# A minibinder against the strand edge of a TonB C-terminal domain

A tryptophan in a loop, close to an exposed β-strand, marked this site on a TonB C-terminal domain-containing protein from unclassified Elusimicrobiota. The starting design, a 90-residue minibinder, rested its first helix on that tryptophan and paired its third strand with the target's.

Target sequence: MGNRRILKRVSPVSPDWVATRSLDLTVTVRFQVLPDGRVKPGAVIQKTSGFPDIDTRAIKALSQWRFQPVEAKAGAAEVWGRVTFRFTS

Starting binder: DEEEDEEIERILRFAHRLMQRLIKEFLKKNKDLVKSIKEGGVSMTKQVTRSKDEEGNEIIEINIVVRFTFDDGRQLEITLDLGIKKKKSQ

The predicted pose of the binder on its target:
């Protein structure tokens, strides 16, 4: 099933960012948790890494949380969240 | 005090499970990174802060940081910040 070529070659993170030790790559995504424990779609990138593929990886990871509701106490509480991915050397 | 401790513990378990899912999903898309994690190169810290806003609503903030150290010395840090606002009863 033969259209798989070179998957690692499509990674946008190149050796250059790995070798640049003074540069921190950060992406921050903000989200809400629904009363039934699900992560609400519509997450917002609060801080971009400056590299679209790193931002895309963070959003892609977060978007899959909609399929995996996390139990949250319903009722009198409001729940928000932020997740930050940071690559450093 | 004991009732507050139990509530904080429940919230911490919720945040911990959410962080585990975050990590699992991220590493699932980056399996080569998993193989490069140095032995003992995973650490986690947890911090809980309790405060009130200007209206007197109780705010509970949770910060969980997981850090992976790879064989080549690079680090990946994943930080989860959760904020929970409890309405103030009359």
């Amino acid at each position: 099933m033969g259209n798989r070529r070179i998957l690692k070659r499509v990674s946008p993170v190149s050796p250059d960012w790995v070798a640049t030790r003074s540069l921190d790559l950060t992406v921050t995504v903000r989200f809400q948790v629904l009363p039934d424990g699900r992560v609400k779609p519509g997450a917002v990138i609060q801080k971009t890494s400056g590299f679209p593929d790193i931002d895309t990886r963070a959003i892609k990871a977060l978007s899959q949380w909609r399929f995996q509701p996390v139990e949250a106490k319903a009722g009198a509480a409001e729940v928000w969240g932020r997740v930050t991915f940071r690559f450093t050397s | 005090d004991e009732e507050e401790d139990e509530e904080i513990e429940r919230i911490l378990r919720f945040a911990h499970r959410l962080m585990q899912r975050l990590i699992k999903e991220f590493l699932k898309k980056n399996k080569d990174l998993v193989k490069s994690i140095k032995e003992g190169g995973v650490s986690m810290t947890k911090q809980v802060t309790r405060s009130k806003d200007e209206e007197g609503n109780e705010i509970i903030e949770i910060n969980i940081v997981v850090r992976f150290t790879f064989d080549d010395g690079r680090q990946l840090e994943i930080t989860l910040d959760l904020g929970i606002k409890k309405k103030k009863s009359q």

All structures and binding effects here came from calculation rather than experiment. Each candidate was compared with the parent sequence, the best design up to that point. Residues belong to the binder unless marked as the target's.

## The paired strand and its neighboring helix

The first candidate combined Phe14→Tyr, where the helix touched target Val70, with Leu76→Gln, where the strand lay against target Phe87. The result was a large predicted loss, with no reliable placement of the binder. A polar amide probably suited the target's ring poorly, though the new tyrosine hydroxyl may have contributed.

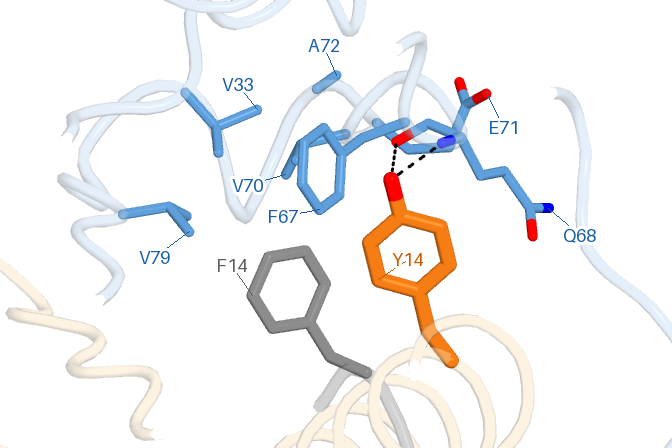
Phe14→Tyr near target Gln68 and Val70, with the old side chain gray, the new one orange and target residues blue. In every panel, a dashed line is a polar contact in that particular model; the text counts only contacts that most of the models share.

Phe26→Tyr and Ile78→Arg altered residues resting on target Phe85, the former also on target Phe87. With them came Gly73→Glu, which had no steady partner, and Leu82→Arg, where leucine grazed target Phe31. The calculation strongly disfavored the set and found no convincing complex, plausibly because charges had entered a hydrophobic surface.

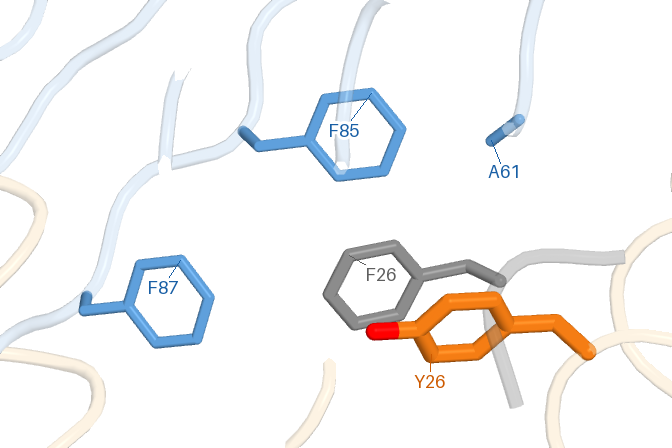
Phe26→Tyr overlaid on the parent's pose, near target Ala61, Phe85 and Phe87.

Leu76→Asp and Ile78→Asn replaced the side chains covering target Phe87 and Phe85. This pair was expected to hurt badly, and its binding mode was unresolved. Backbone pairing apparently needed nonpolar cover over those rings as well.

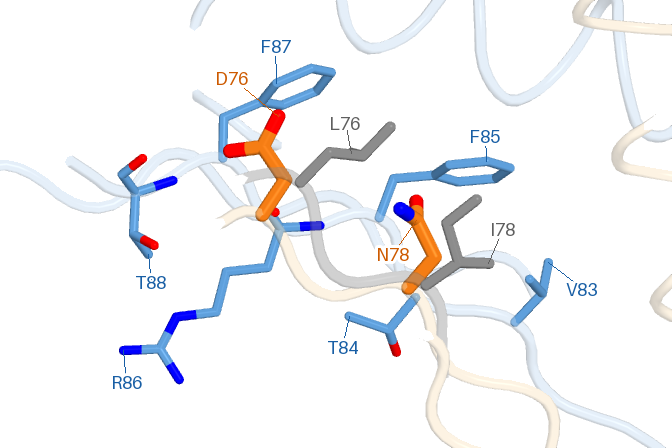
Leu76→Asp and Ile78→Asn overlaid on the parent's pose, beside target Phe85 and Phe87.

Leu18→Asn replaced a helix contact with target Trp65, while Gln75→Lys changed a residue backbone-paired with target Thr88. Together they gave a large predicted gain and became the parent sequence. Asn18 lay against target Phe67, and Lys75 kept the pairing. Lys29 and Arg74 gained hydrogen bonds to the backbone of target Arg9 and Trp17, respectively, so the benefit may have come from a broader resettling that neither change could claim alone.

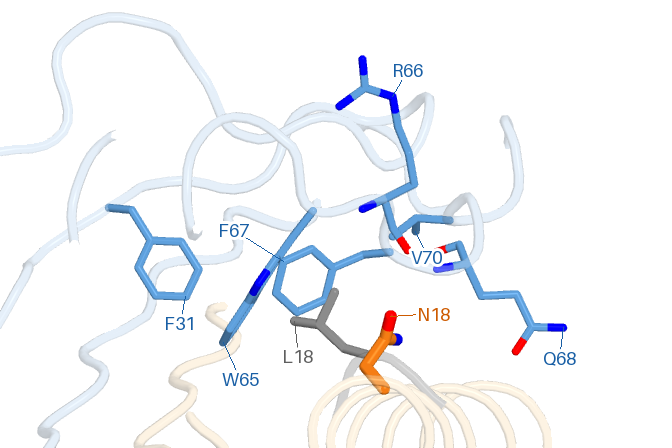
Leu18→Asn near target Trp65, Phe67 and Gln68.

## The helix face and the middle of the strand

Glu25→Gln altered a salt-bridge partner of target Arg9, and Lys29→Asp replaced the lysine that reached that arginine's backbone and target Ser11. The prediction hardly moved. Neither new residue held a steady contact, suggesting that those interactions were dispensable.

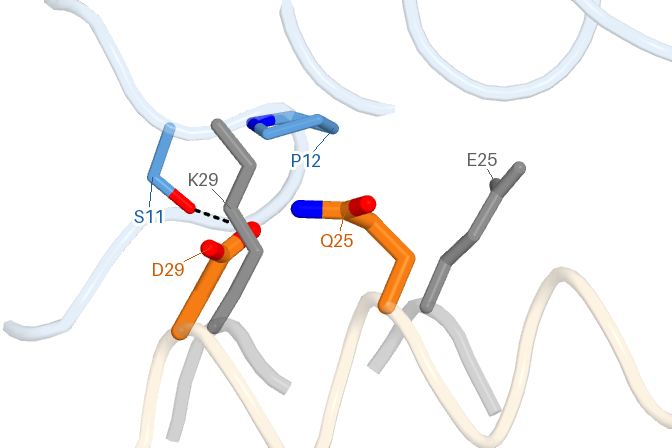
Glu25→Gln and Lys29→Asp near target Ser11 and Pro12, with the parent overlaid on the new pose.

Glu25→Trp changed the same salt-bridging residue, alongside Leu80→Glu, Asp81→Glu and Lys86→Leu. Leu80 had grazed target Phe31, Asp81 had formed a salt bridge with target Arg82, and Lys86 had brushed target Ala77. The calculation disfavored this candidate. Trp25 spread over target Arg9 through Pro12 and Trp65, and Glu81 kept its bridge, so the cost may have lain in putting Glu80's charge near an aromatic patch.

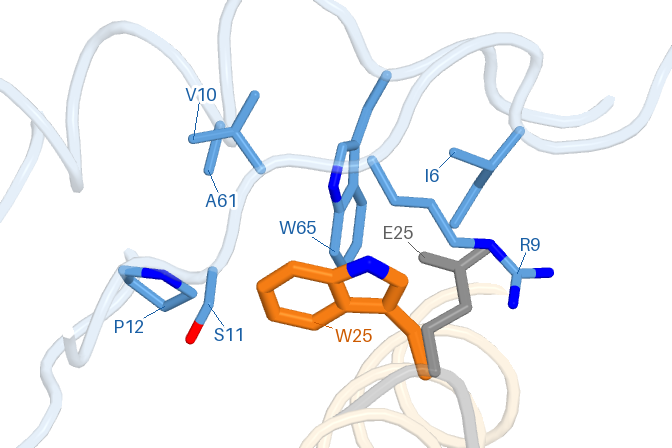
Glu25→Trp among target Arg9, Pro12 and Trp65.

Next came Arg10→His, Arg21→Trp, Lys75→Ile and Leu82→Tyr. The old residues had, in order, skimmed target Glu71, sat near the like-charged target Arg9, paired with target Thr88 and leaned on target Phe31. Predicted binding stayed about level. Trp21 reached target Gln64 and Trp65, and Tyr82 met target Phe67 and Val79, so larger rings seemed to fit without adding a net benefit.

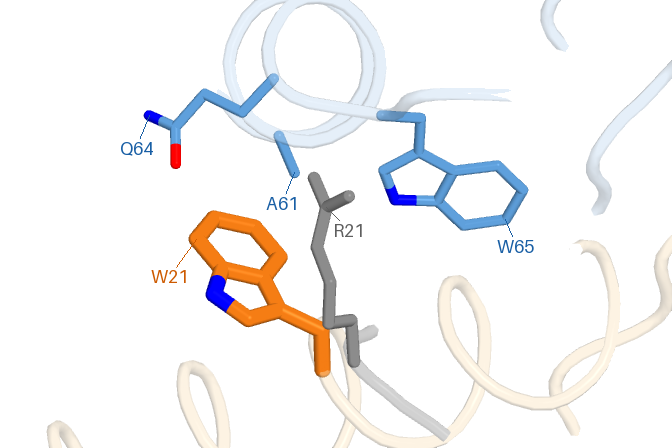
Arg21→Trp near target Gln64 and Trp65, with the parent overlaid on the new pose.

Arg21→His again replaced the charge near target Arg9, while Phe26→Val shortened a side chain now resting on target Val13. The calculation had no clear preference. His21 hydrogen-bonded to target Arg9 and Val26 still reached target Val13, suggesting that position 26 did not need a ring.

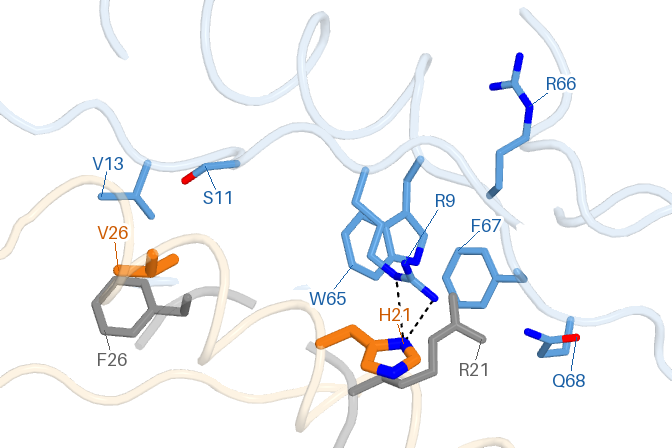
Arg21→His and Phe26→Val with target Arg9, Val13 and Trp65.

Arg21→Asp, Lys75→Ile and Leu82→Arg revisited the positions by target Arg9, Thr88 and Phe31, joined by Asn30→Leu at a glancing contact with target Ser11 and Val13. A large predicted loss followed, leaving no trustworthy pose. Ile75 had been tolerated before, and a charged Arg82 among aromatic rings was a likely culprit, though it was not tested alone.

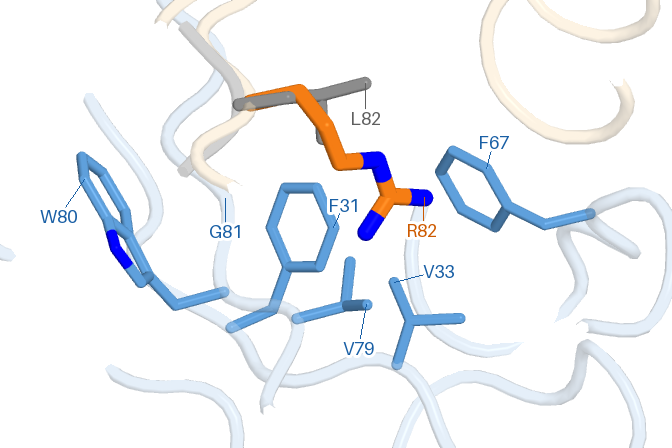
Leu82→Arg overlaid on the parent's pose, among target Phe31, Phe67 and Val79.

## The start of the binder's third strand

Arg74→Ala removed a side chain that hydrogen-bonded to the backbone of target Trp17 and Val18, while Leu33→Ile changed one without a steady contact. The pair was expected to hurt. Ala74 touched target Arg21 and Phe87, but a methyl group probably could not replace arginine's reach and polar tip.

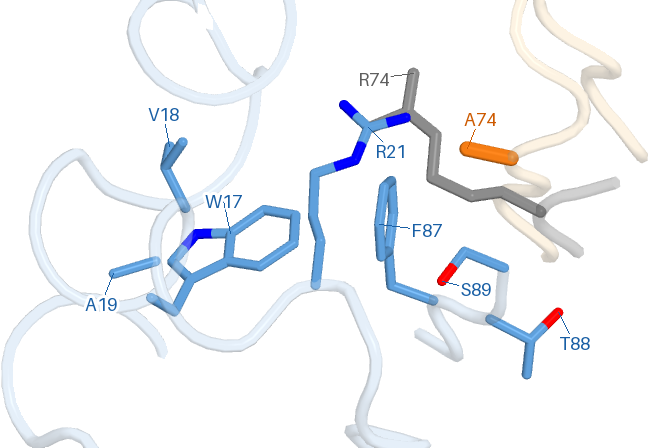
Arg74→Ala near target Trp17, Val18, Arg21 and Phe87.

Arg74→Trp replaced the same arginine, this time with Arg21→Tyr near target Arg9. The calculation strongly disfavored them. The binder shifted, Trp74 settled against target Arg21, Thr88 and Ser89, and Tyr21 only brushed target Arg66. Bulk seemed no substitute for Arg74, although its bond to target Trp17 could hardly be the whole explanation, since neutral candidates had also lost it.

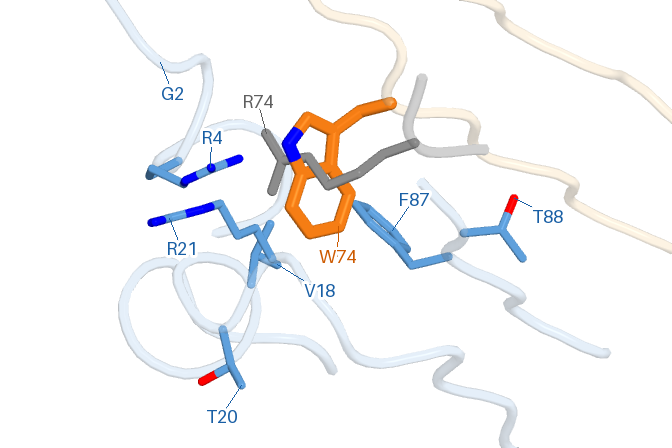
Arg74→Trp near target Val18, Arg21 and Thr88.

## The target's tryptophan loop and the strand's far end

Met19→Gln changed a residue with no steady partner, and Phe26→Ile one touching target Val13. They came with Lys29→Gln, at the contact with target Arg9 and Ser11, and Lys87→Arg, at a salt bridge to target Glu78. This was a predicted gain, and all four changes entered the parent sequence.

Gln29 hydrogen-bonded to target Gln64, Trp65 and the backbone of target Ala61, while Arg17 and Asn18 engaged target Gln68. Arg87 kept the bridge, and Gln19 and Ile26 made no lasting contact. An amide able both to donate and to accept hydrogen bonds made Gln29 a plausible contributor, but its effect was not isolated.

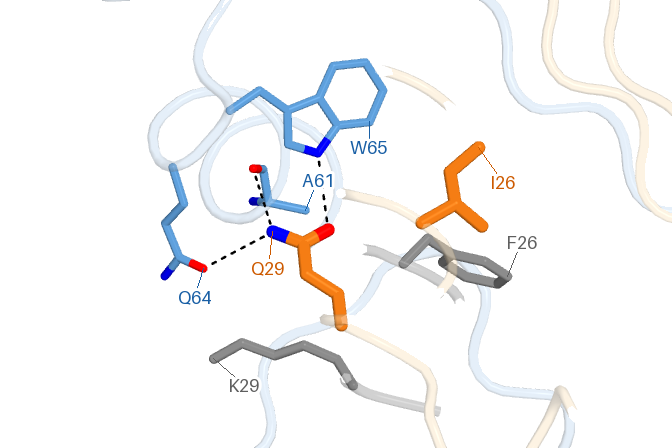
Lys29→Gln and Phe26→Ile with target Ala61, Gln64 and Trp65, the parent overlaid on the new pose.

Phe14→Tyr and Asn18→Arg altered partners of target Gln68. Glu25→Lys reversed a charge lying against target Trp65 and bonded to the backbone of target Arg66, and Arg87→Lys restored lysine by target Glu78. The outcome was a predicted loss. The binder moved, Lys87 paired with target Ala76, and none of the new helix residues held a contact, suggesting that the loop suited the shorter polar groups better than long cations.

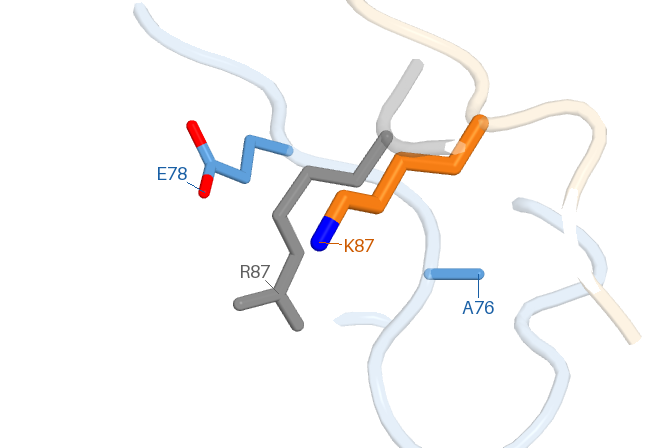
Arg87→Lys beside target Ala76 and Glu78.

## Both faces of the strand and the flanking helices

Glu77→Asp shortened a residue paired with target Arg86, and Leu80→Val trimmed one now nestled against target Phe31 and Phe67. These changes were disfavored. The backbone pairing survived, but Val80 only skimmed its neighbors, so looser hydrophobic packing was the likelier cause.

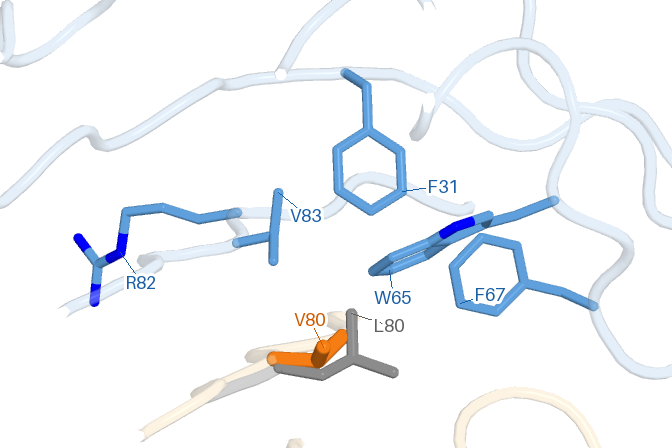
Leu80→Val among target Phe31, Trp65 and Phe67.

Glu77→Lys reversed the charge opposite target Arg86, accompanied by Glu4→Ala at a position without steady contact. The predicted loss was large. Lys77 kept its backbone bond, but the binder shifted and helix contacts with target Gln68 fell away. Repulsion from target Arg86 was a reasonable explanation, although Glu77 had shown no salt bridge to it.

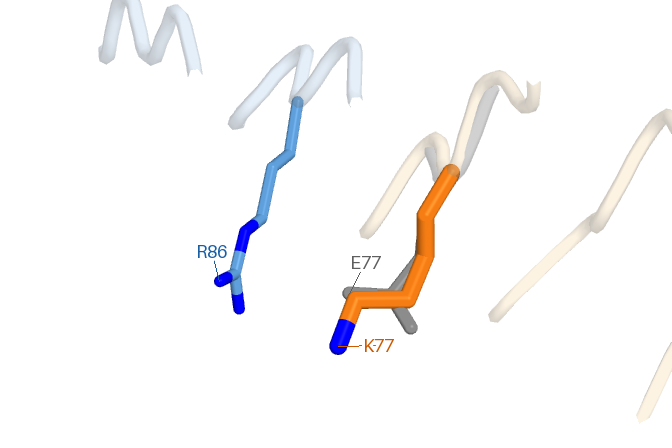
Glu77→Lys opposite target Arg86.

Leu22→Tyr enlarged a side chain lying on target Trp65, and Arg87→Lys again changed the partner of target Glu78. This combination was expected to hurt. In the altered pose, Tyr22 met target Asn3, Lys87 lacked the salt bridge, and the helix lost contacts with target Gln68. Tyrosine may have been too bulky for the space beside the tryptophan.

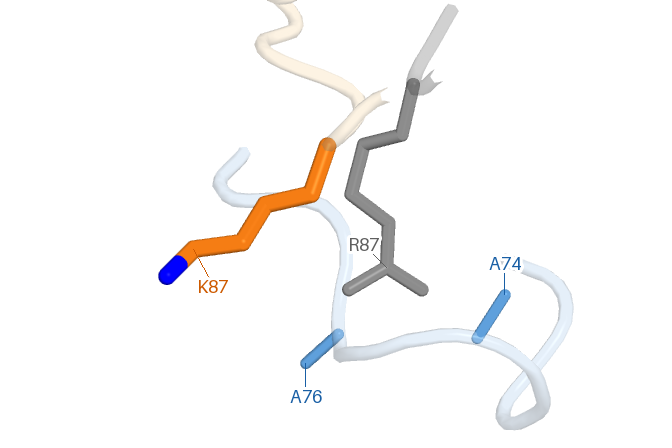
Arg87→Lys near target Ala74 and Ala76, with the parent overlaid on the new pose.

Phe14→Trp and Arg21→Asp changed residues touching target Gln68, together with Lys75→Glu opposite target Thr88 and Leu82→Arg against target Phe67. The set was heavily disfavored, and no dependable complex emerged. Charge at position 82 was again suspect, as was the removal of Arg21's hydrogen bonds to target Arg66 and Gln68.

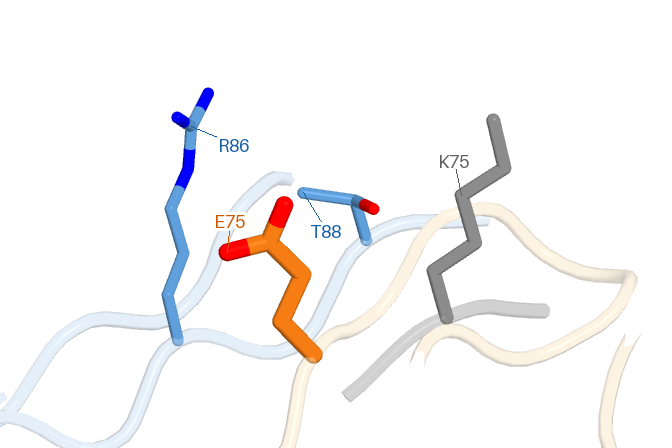
Lys75→Glu overlaid on the parent's pose, beside target Arg86 and Thr88.

Leu33→Phe enlarged a residue now touching target Val13 and Ser14, while Arg87→Tyr replaced the salt-bridge partner of target Glu78. Expected binding was essentially unchanged. Phe33 held no steady contact, but Tyr87 hydrogen-bonded to target Glu78 and paired with the backbone of target Ala76, perhaps making up the difference.

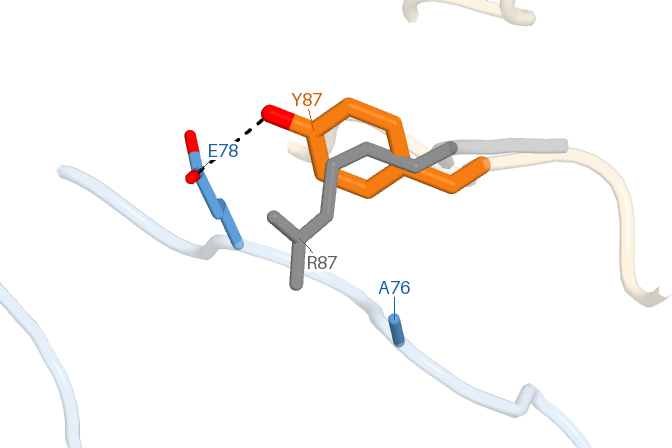
Arg87→Tyr with target Ala76 and Glu78.

Leu22→Ile changed the contact with target Trp65, and Leu76→Phe the one with target Val13 and Phe87. The calculation put this candidate about even with the parent sequence, which was retained. Ile22 touched target Trp65 and Phe67, and Phe76 lay on target Phe85 and Phe87. Both positions apparently accepted another nonpolar shape.

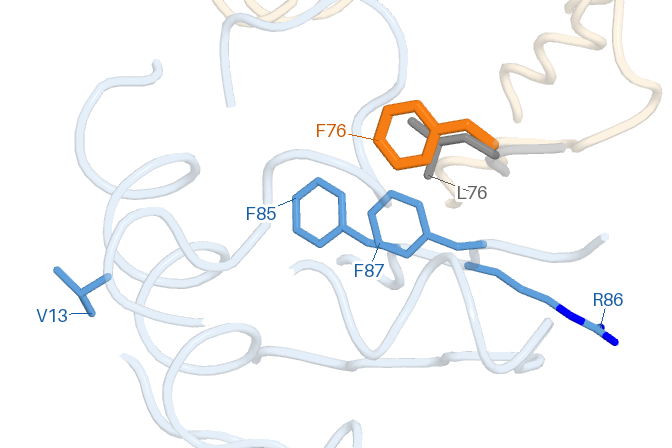
Leu76→Phe among target Val13, Phe85 and Phe87.

## The interface as a whole

The best design carried Leu18→Asn and Gln75→Lys, followed by Met19→Gln, Phe26→Ile, Lys29→Gln and Lys87→Arg. It showed a large predicted gain over the start, with a confidently modelled interface.

Final binder: DEEEDEEIERILRFAHRNQQRLIKEILKQNKDLVKSIKEGGVSMTKQVTRSKDEEGNEIIEINIVVRFTFDDGRKLEITLDLGIKKRKSQ

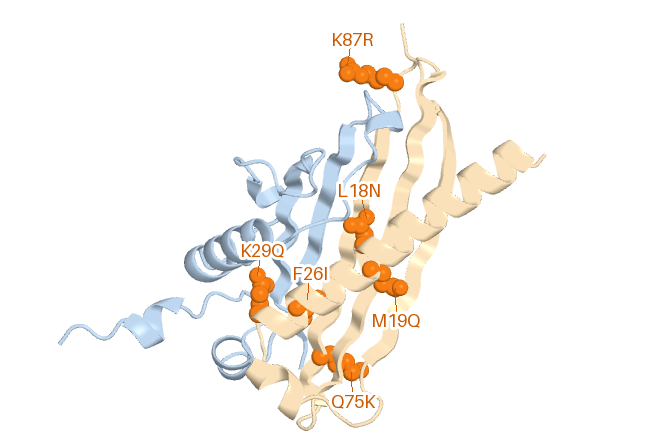
The final complex, with the target pale blue, the binder pale orange and side chains that differ from the start as orange spheres.

The predictions favored a binder strand paired along target Glu78 to Thr88, with hydrophobic side chains at 76, 78, 80 and 82 covering target Phe87, Phe85, Phe31 and Phe67. Rings were tolerated at 76 and 82. Around that core, the favored design kept Arg74, Glu77 opposite target Arg86, and Asp81 bridging to target Arg82. On the helix, the predictions favored an aliphatic residue at 22 against target Trp65, with Asn18, Arg21, Glu25 and Gln29 offering hydrogen bonds along target Ala61 to Gln68.

The calculations argued against polar or charged replacements at 76, 78 and 80, valine at 80, arginine at 82, lysine at 77, tyrosine at 22 and the loss of Arg74. Every candidate combined several changes, so each of these preferences remained an inference.